Interviewer: The target is regulatory protein RecX from Anaerocolumna, possibly just one domain of it.

Target sequence: MIITDLEECNKNKVKVYIDERYCFILYDREIRKYGLEKEKEIPDALVDELTNSFVKKAKKKAMDLLKNMDRTETEIKRKLEYSGYTEEIIEEAIEYVKSYHYIDDLRYACNYIHLKKQIKSRRQILGELKQKGISDTDIEEALFAEYDNEEEAIQREISKKVRDVEDLSRDEKQKLAAKLYRKGYGMDLIRRYMKLDS

Starting minibinder: SDPNARRALELLAEYRQFKDEMTKEEQMRILRRTAISANLFVMKKEDEGDDDDDEDEVAYERNLVLEMMAEQERVAQ

Predicted structure:
């Protein structure tokens, strides 16, 4: 394998390119220690040693992100990319945490829906889970399993504002109904629970 | 007194004390976080090359927790 570039990033860090691919980032002292130079061959055994070291670091980073908080696969990927790990190393770290069920997007979606179903509309929850990078298949399966009563959600939203909707003026009803519509509740549910048709 | 080792043992003790008051999801969540913290400690000690009594205890408890998680997953199917 041939070192094709050594790109300085920070004062003491260098991106190492091998066969025109970004492979890893090293400190200046490591570059000197291993005698790495542009257009010079790098032993396959050293590349393997460094790759294994970075895979272990990426696994530790992924687990550190997960020890106190559930996260989606996409969030872990993005955080590892931001840390400078390459796609191959990230894929190994992701496979590792998936194999132990430390991450599971379907489980994440189910738990999110369970916690939010009483205060958020179906459409709002769907949009938020898509924004977290969960697949449409997992979202649909999670909604089918966990989101069973949008009527309770809209009633709870209304009860936060008023004890009896009949105590609201016409203008107040219209404002609350518009707010519920912007939160993603369907117009049939809004009319029913705001009592707009009488 | 490594923070990850302490965290793993504390979570496992909480699970053992209160598991009958937990839902299945809460049980799996606490076991999962126990396993993560234990594994972080074991991986750190592997890098250092040290072989101490705390490492052996935490590694044993990690493997036990991983077996509990696998058993619960089989039953849920």
């Amino acid at each position: 394998m041939i070192i094709t570039d050594l790109e300085e990033c920070n004062k003491n860090k260098v991106k190492v390119y091998i066969d025109e691919r970004y492979c890893f980032i090293l400190y200046d002292r490591e570059i000197r220690k291993y005698g790495l130079e542009k257009e010079k061959e790098i032993p396959d055994a050293l590349v393997d040693e460094l790759t294994n070291s970075f895979v272990k670091k990426a696994k530790k980073k992924a687990m550190d992100l997960l020890k106190n908080m559930d996260r989606t696969e996409t969030e872990i990927k993005r955080k590892l990319e931001y840390s400078g790990y390459t796609e191959e190393i990230i894929e190994e770290a992701i496979e590792y945490v998936k194999s132990y069920h430390y991450i599971d997007d379907l489980r994440y979606a189910c738990n999110y829906i369970h916690l939010k179903k009483q205060i958020k509309s179906r459409r709002q929850i769907l949009g938020e889970l898509k924004q977290k990078g969960i697949s449409d298949t997992d979202i649909e399966e999670a909604l089918f399993a966990e989101y069973d009563n949008e009527e309770e959600a809209i009633q709870r939203e209304i009860s936060k504002k008023v004890r009896d909707v009949e105590d609201l003026s016409r203008d107040e009803k219209q404002k609350l109904a518009a707010k519920l519509y912007r939160k993603g509740y369907g117009m049939d549910l809004i009319r029913r629970y705001m009592k707009l048709d009488s | 007194s490594d923070p990850n080792a302490r965290r793993a043992l504390e979570l496992l003790a909480e699970y053992r004390q209160f598991k009958d008051e937990m839902t299945k999801e809460e049980q799996m969540r606490i076991l999962r976080r126990t396993a993560i913290s234990a594994n972080l400690f074991v991986m750190k000690k592997e890098d250092e090359g040290d072989d101490d009594d705390d490492e052996d205890e935490v590694a044993y408890e990690r493997n036990l927790v991983l077996e509990m998680m696998a058993e619960q997953e089989r039953v849920a199917q």

Designer: All structures and outcomes here are unverified predictions from a model, not measurements.

Interviewer: Take R32L, R33A, M43D and L66F. The binder's Arg32 and Arg33 form salt bridges with the target's Asp70, while Met43 and Leu66 rest against its Met63 and Tyr100, respectively. Is this mutant a weaker or stronger partner?

Designer: Far weaker, it appears, with no reliable docking. Removing Asp70's partners and putting charge against nonpolar Met63 could both hurt.

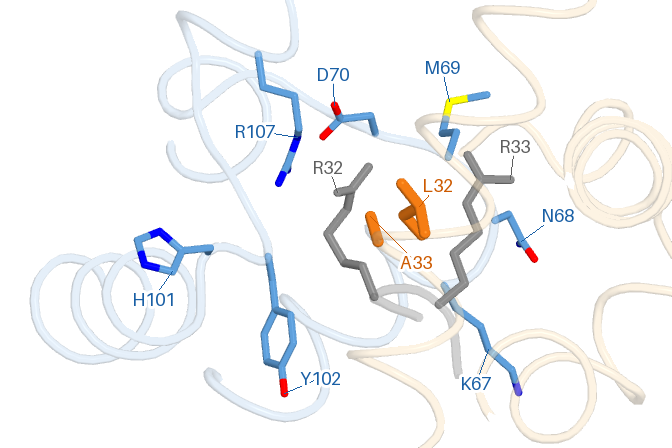
R32L and R33A near the target's Asp70, Tyr102 and Arg107, with old side chains gray, new ones orange and target residues blue. Only one of the repeated predictions is pictured each time, with dashes for its possible hydrogen bonds; the description keeps to bonds found in a majority of the models.

Interviewer: Ala35 and Ile36, in the binder's second helix, touch the target's Tyr102, and Ile36 also meets its Met63, Leu66 and Lys67. Would A35R, I36A and M43L likely compromise the hold?

Designer: Yes, likely severely. The model finds no convincing placement. Alanine may leave that largely hydrophobic patch unfilled, though the mutations aren't separated.

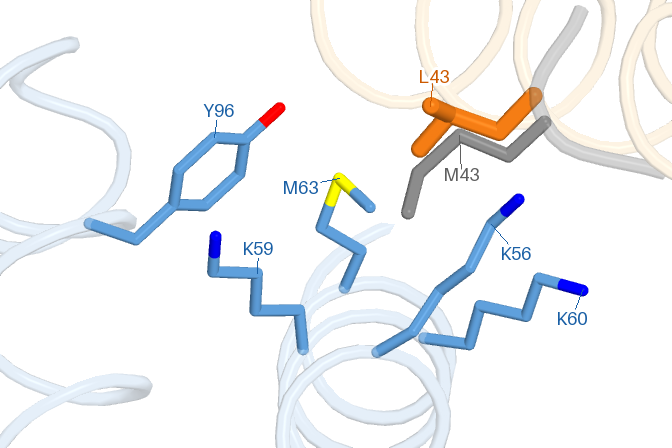
M43L, overlaid on the parent's pose, near the target's Lys56, Lys60 and Met63.

Interviewer: Do E25R, R32K, I36T and S37Q make a weaker binder? Besides its salt bridge, Arg32 lies against the target's Tyr102 and Arg107. Glu25 and Ser37 only graze the target.

Designer: Yes, much weaker by prediction, with no dependable pose. Lysine keeps the charge but lacks arginine's flat tip, and threonine is smaller and more polar than isoleucine. Either might matter.

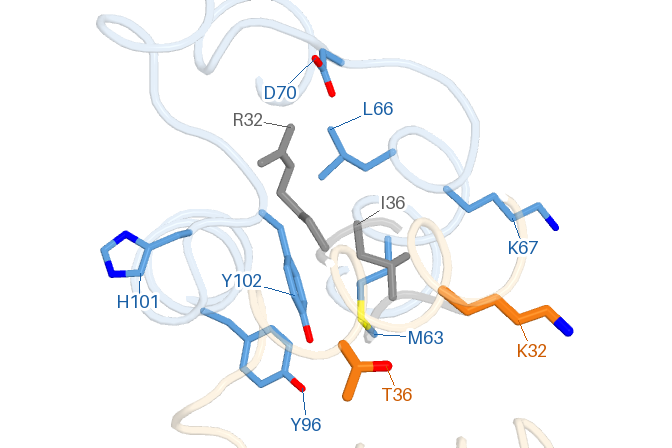
I36T and R32K, overlaid on the parent's pose, near the target's Met63, Asp70 and Tyr102.

Interviewer: The binder's Asn4 brushes the target's Lys67, and Leu40 sits against its Lys60 and Met63. With N4W, R33E, A35M and L40W, would you call the result stronger or weaker?

Designer: Far weaker, predictably placed nowhere with confidence by the model. Glutamate could repel the target's Asp70, and tryptophan may crowd the space leucine fills.

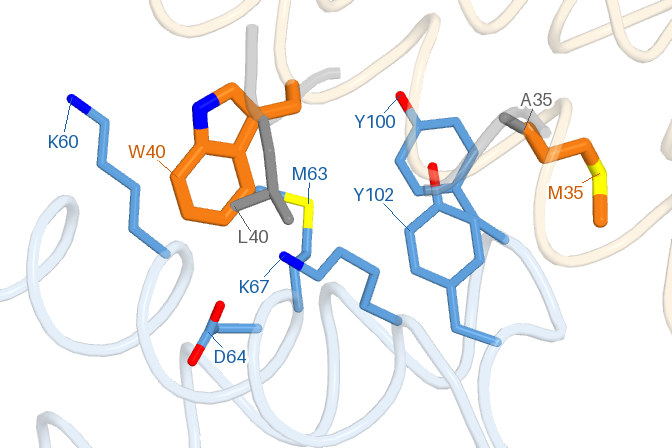
L40W and A35M near the target's Lys60, Met63 and Tyr102.

Interviewer: Arg7, in the binder's first helix, hydrogen-bonds to the target's Asn68. Is R7T alone a weaker or stronger partner?

Designer: Much weaker, it appears, and its position is uncertain. Threonine is probably too short to reach Asn68 and also suits helices less well.

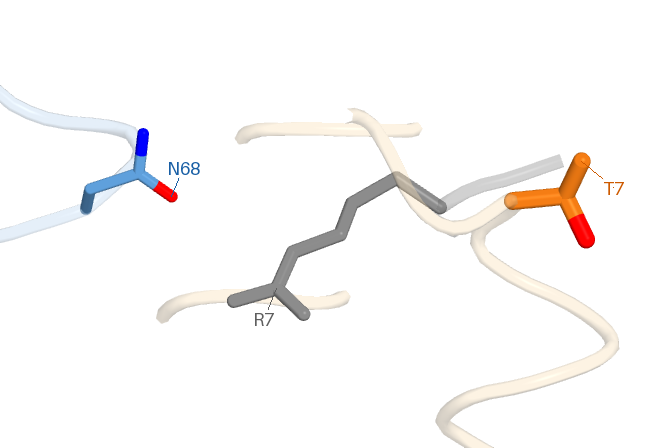
R7T beside the target's Asn68.

Interviewer: The binder's Arg29 just skims the target's Asp70. Would R29H likely compromise the hold?

Designer: Yes, likely so. Histidine finds no lasting contact. The binder's Arg33 gains a hydrogen bond to the target's Leu66 backbone, but Arg32 loses its bridge to Asp70, which may be the cost.

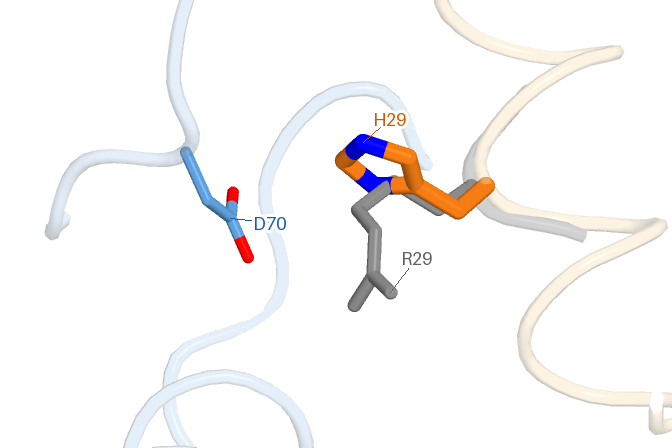
R29H beside the target's Asp70.

Interviewer: Met28, in the binder's second helix, has no consistent target contact. Does M28E make a weaker binder?

Designer: Not weaker; predicted stronger, in fact, so it becomes the parent. Glu28 makes no stable contact either, but may complement the target's nearby Arg107. The binder's Asn39, Met43 and Met69 gain contacts with the target's Tyr102, Tyr96 and Tyr100, respectively. Arg7 loses its bond to Asn68, so that bond alone hardly explains R7T.

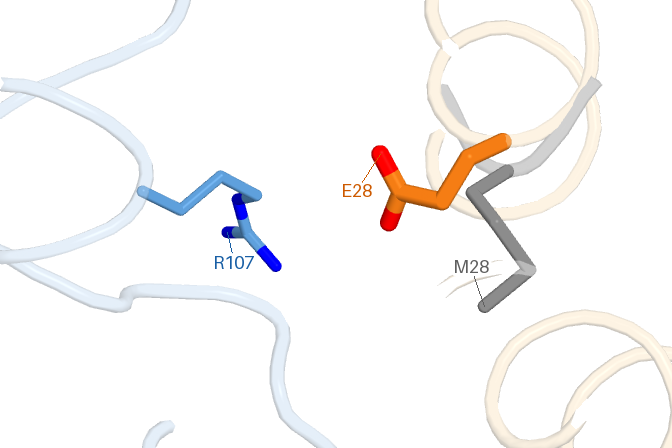
M28E near the target's Arg107.

Interviewer: If that unattached Glu28 were shortened by E28D, would you expect stronger or weaker binding?

Designer: Neither; the prediction is comparable, and Glu28 stays. Aspartate also stays out of contact, and the binder's Met69 leaves the target's Tyr100. Charge may matter more than length here.

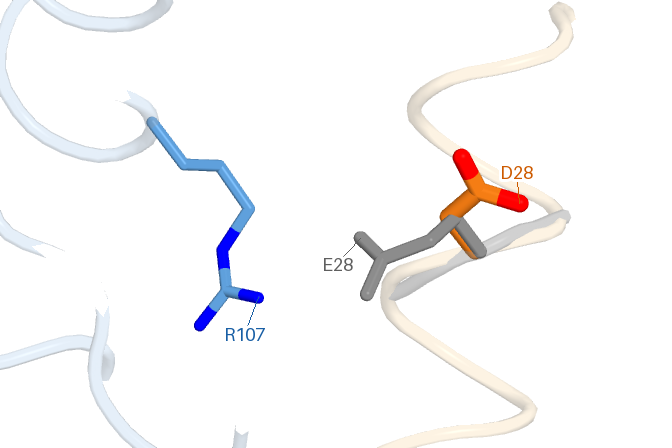
E28D near the target's Arg107.

Interviewer: Gln72, in the binder's third helix, grazes the target's Tyr100 and His101. Is Q72E a weaker or stronger partner?

Designer: Apparently neither, so the parent stands. Glutamate loses those light touches, and the binder's Met69 again slips off Tyr100. This edge seems tolerant.

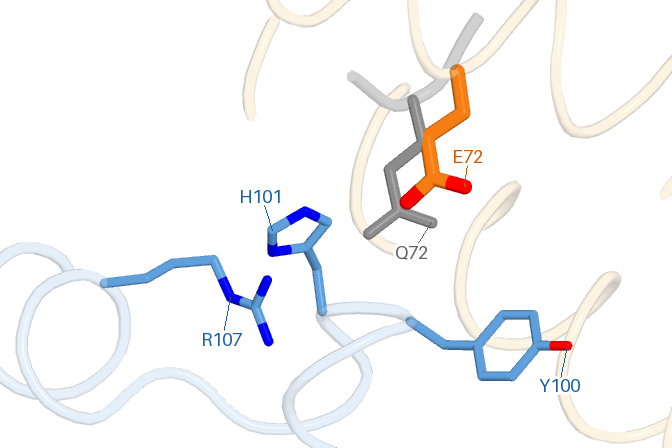
Q72E near the target's Tyr100, His101 and Arg107.

Interviewer: The binder's Asn4 now hydrogen-bonds to the target's Lys67. Asn39 touches its Met63 and hydrogen-bonds to Tyr96 and Tyr102, while the binder's Glu21 sits free in a loop. Would N4D, E21Q and N39H likely compromise the hold?

Designer: Unlikely; the hold would probably tighten, and this becomes the parent. Asp4 forms a salt bridge with Lys67. His39 keeps asparagine's contacts and adds packing against the target's Tyr96, Tyr100 and Tyr102, as a polar ring can. Gln21 stays free. Either gain might outweigh the lost bridge from the binder's Glu46 to the target's Lys56.

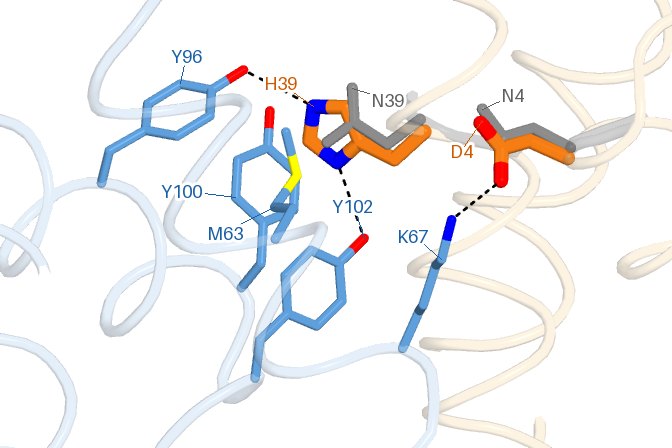
N39H and N4D with the target's Met63, Lys67, Tyr96, Tyr100 and Tyr102.

Interviewer: Do D4A, A35K and I36T make a weaker binder? Asp4 pairs with the target's Lys67, Ala35 touches its Tyr102, and Ile36 covers the patch around its Met63.

Designer: Yes, a far weaker one in the model. The salt bridge disappears, and the binder's Met69 leaves the target's Tyr100. Lys35 and Thr36 keep their predecessors' neighbours, but touching the same residues needn't mean fitting them equally well.

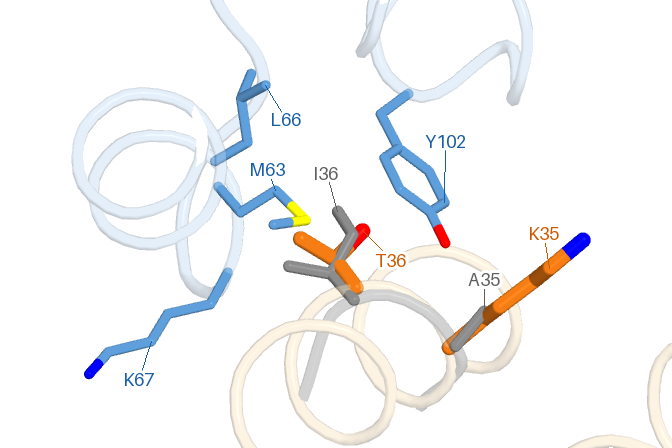
I36T and A35K against the target's Met63, Leu66, Lys67 and Tyr102.

Interviewer: The binder's Glu25 now hydrogen-bonds to the target's Asn111, close to its like-charged Asp70, and Lys44 skims its Lys60. With D4L, E25D, I36M and K44S, would you call the result stronger or weaker?

Designer: Much weaker, computationally. Leu4 cannot pair with the target's Lys67, Asp25 loses Asn111, and Met36 misses Met63, while Ser44 still skims Lys60. Flexible methionine may fit less snugly than branched isoleucine, though the blame can't be apportioned.

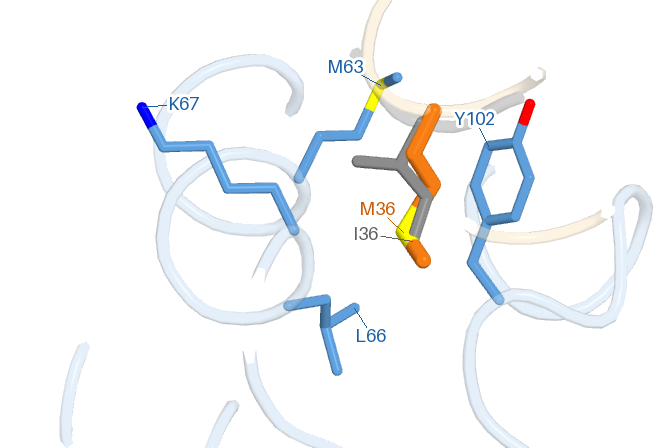
I36M near the target's Met63, Leu66, Lys67 and Tyr102.

Interviewer: The binder's Asp4 and Arg32 bridge to the target's Lys67 and Asp70, and Met69 leans on its Tyr100. Is the D4R, R32L, M69L mutant a weaker or stronger partner?

Designer: Weaker, it appears. Leu69 keeps Tyr100 and Leu32 still meets the target's Tyr102, but both bridges vanish, as does Arg33's to Asp70. Lost charge pairing is a plausible cause.

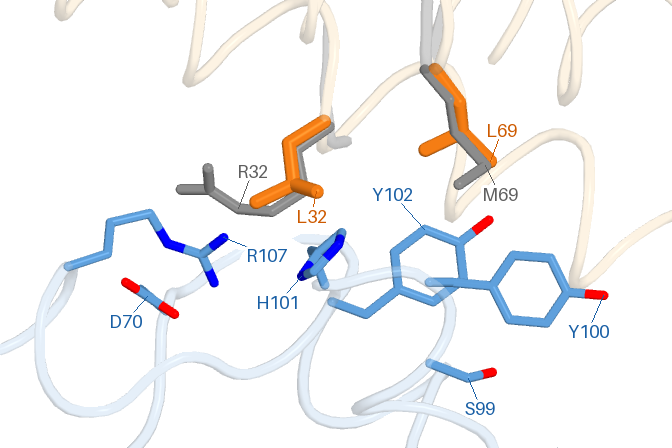
R32L and M69L near the target's Asp70, Tyr100, Tyr102 and Arg107.

Interviewer: Would D4L, I36Q and M69Y likely compromise those holds on the target's Lys67, hydrophobic patch and Tyr100?

Designer: Yes, likely weakening binding overall. Tyr69 retains Tyr100, but Leu4 only brushes Lys67, and Gln36 keeps just the target's Tyr102. The binder's Arg32 also loses its bridge to Asp70. A polar amide probably suits that patch poorly.

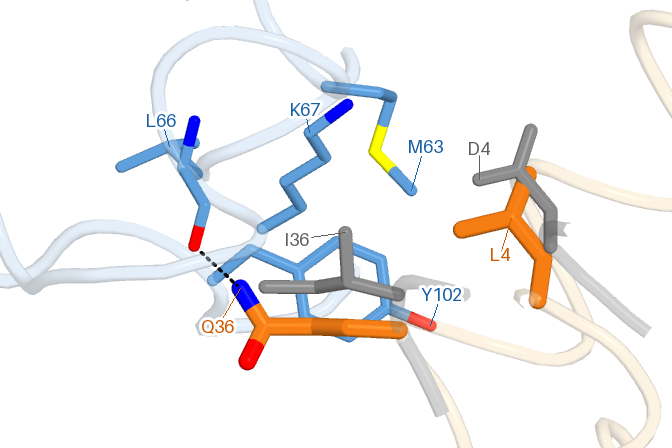
I36Q and D4L near the target's Met63, Leu66, Lys67 and Tyr102.

Interviewer: Do E25A, R29A, D50I and Q72M make a weaker binder? Glu25 bonds to the target's Asn111 and Arg29 skims its Asp70, while Gln72 and the loop residue Asp50 have no regular contact.

Designer: Not weaker; stronger by prediction, and all are kept. Ala25 grazes Asn111, and the others make no persistent contact. The binder's Glu28 now bridges to the target's Arg107, Arg32 packs against Asp70, and Val65 reaches Tyr100, although Arg33 loses its bridge. Removing Glu25 may relieve repulsion from Asp70, but no mutation is isolated. Given Ala29, R29H's setback probably involves more than losing arginine.

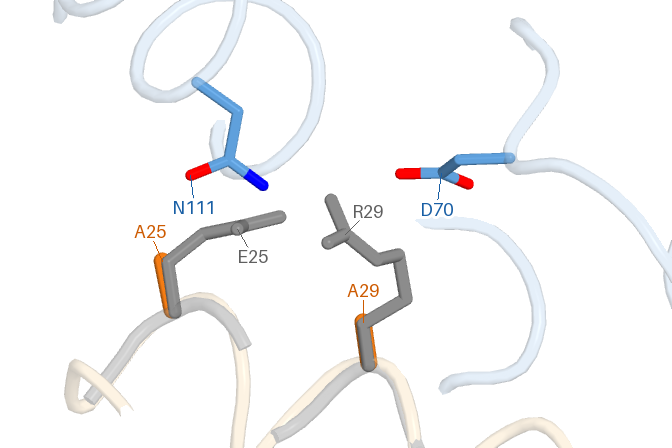
E25A and R29A near the target's Asp70 and Asn111.

Interviewer: Which design comes out best?

Designer: That last mutant, predicted to bind far better than the start, with a confidently modelled interface. It carries N4D, E21Q, E25A, M28E, R29A, N39H, D50I and Q72M.

Final sequence: SDPDARRALELLAEYRQFKDQMTKAEQEAILRRTAISAHLFVMKKEDEGIDDDDEDEVAYERNLVLEMMAEMERVAQ

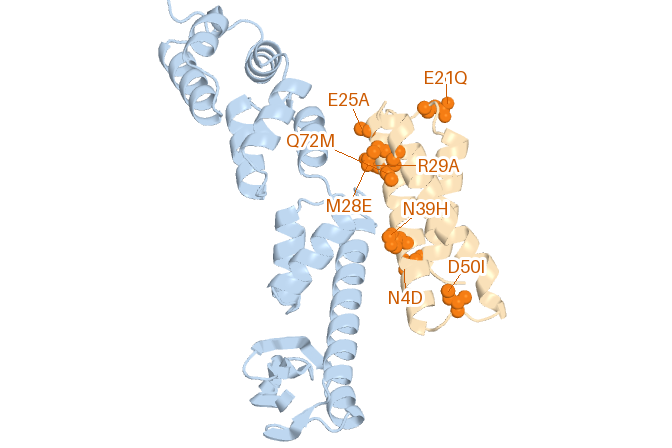
The final complex, with the target pale blue, the binder pale orange and side chains that differ from the start as orange spheres.

Interviewer: What does this target want from a binder?

Designer: The predictions favor a second helix with hydrophobic Ile36, Leu40 and Met43 around the target's Met63, small Ala35 against its Tyr102, and a hydrogen-bonding ring, His39, among its tyrosines. The binder's Val65 and Met69 add nonpolar cover for Tyr100.

Around that core, they favor acids at binder positions 4, 28 and 47, facing the target's Lys67, Arg107 and the Lys56 and Lys60 pair, respectively. Arginines at 7, 32 and 33 reach its Asn68, Asp70 and Lys67 backbone.

They disfavor threonine at 7, histidine at 29, and possibly an acid near the target's Asp70. Replacing the binder's Ile36, Arg32 or Asp4 also fares poorly every time, though always alongside other mutations.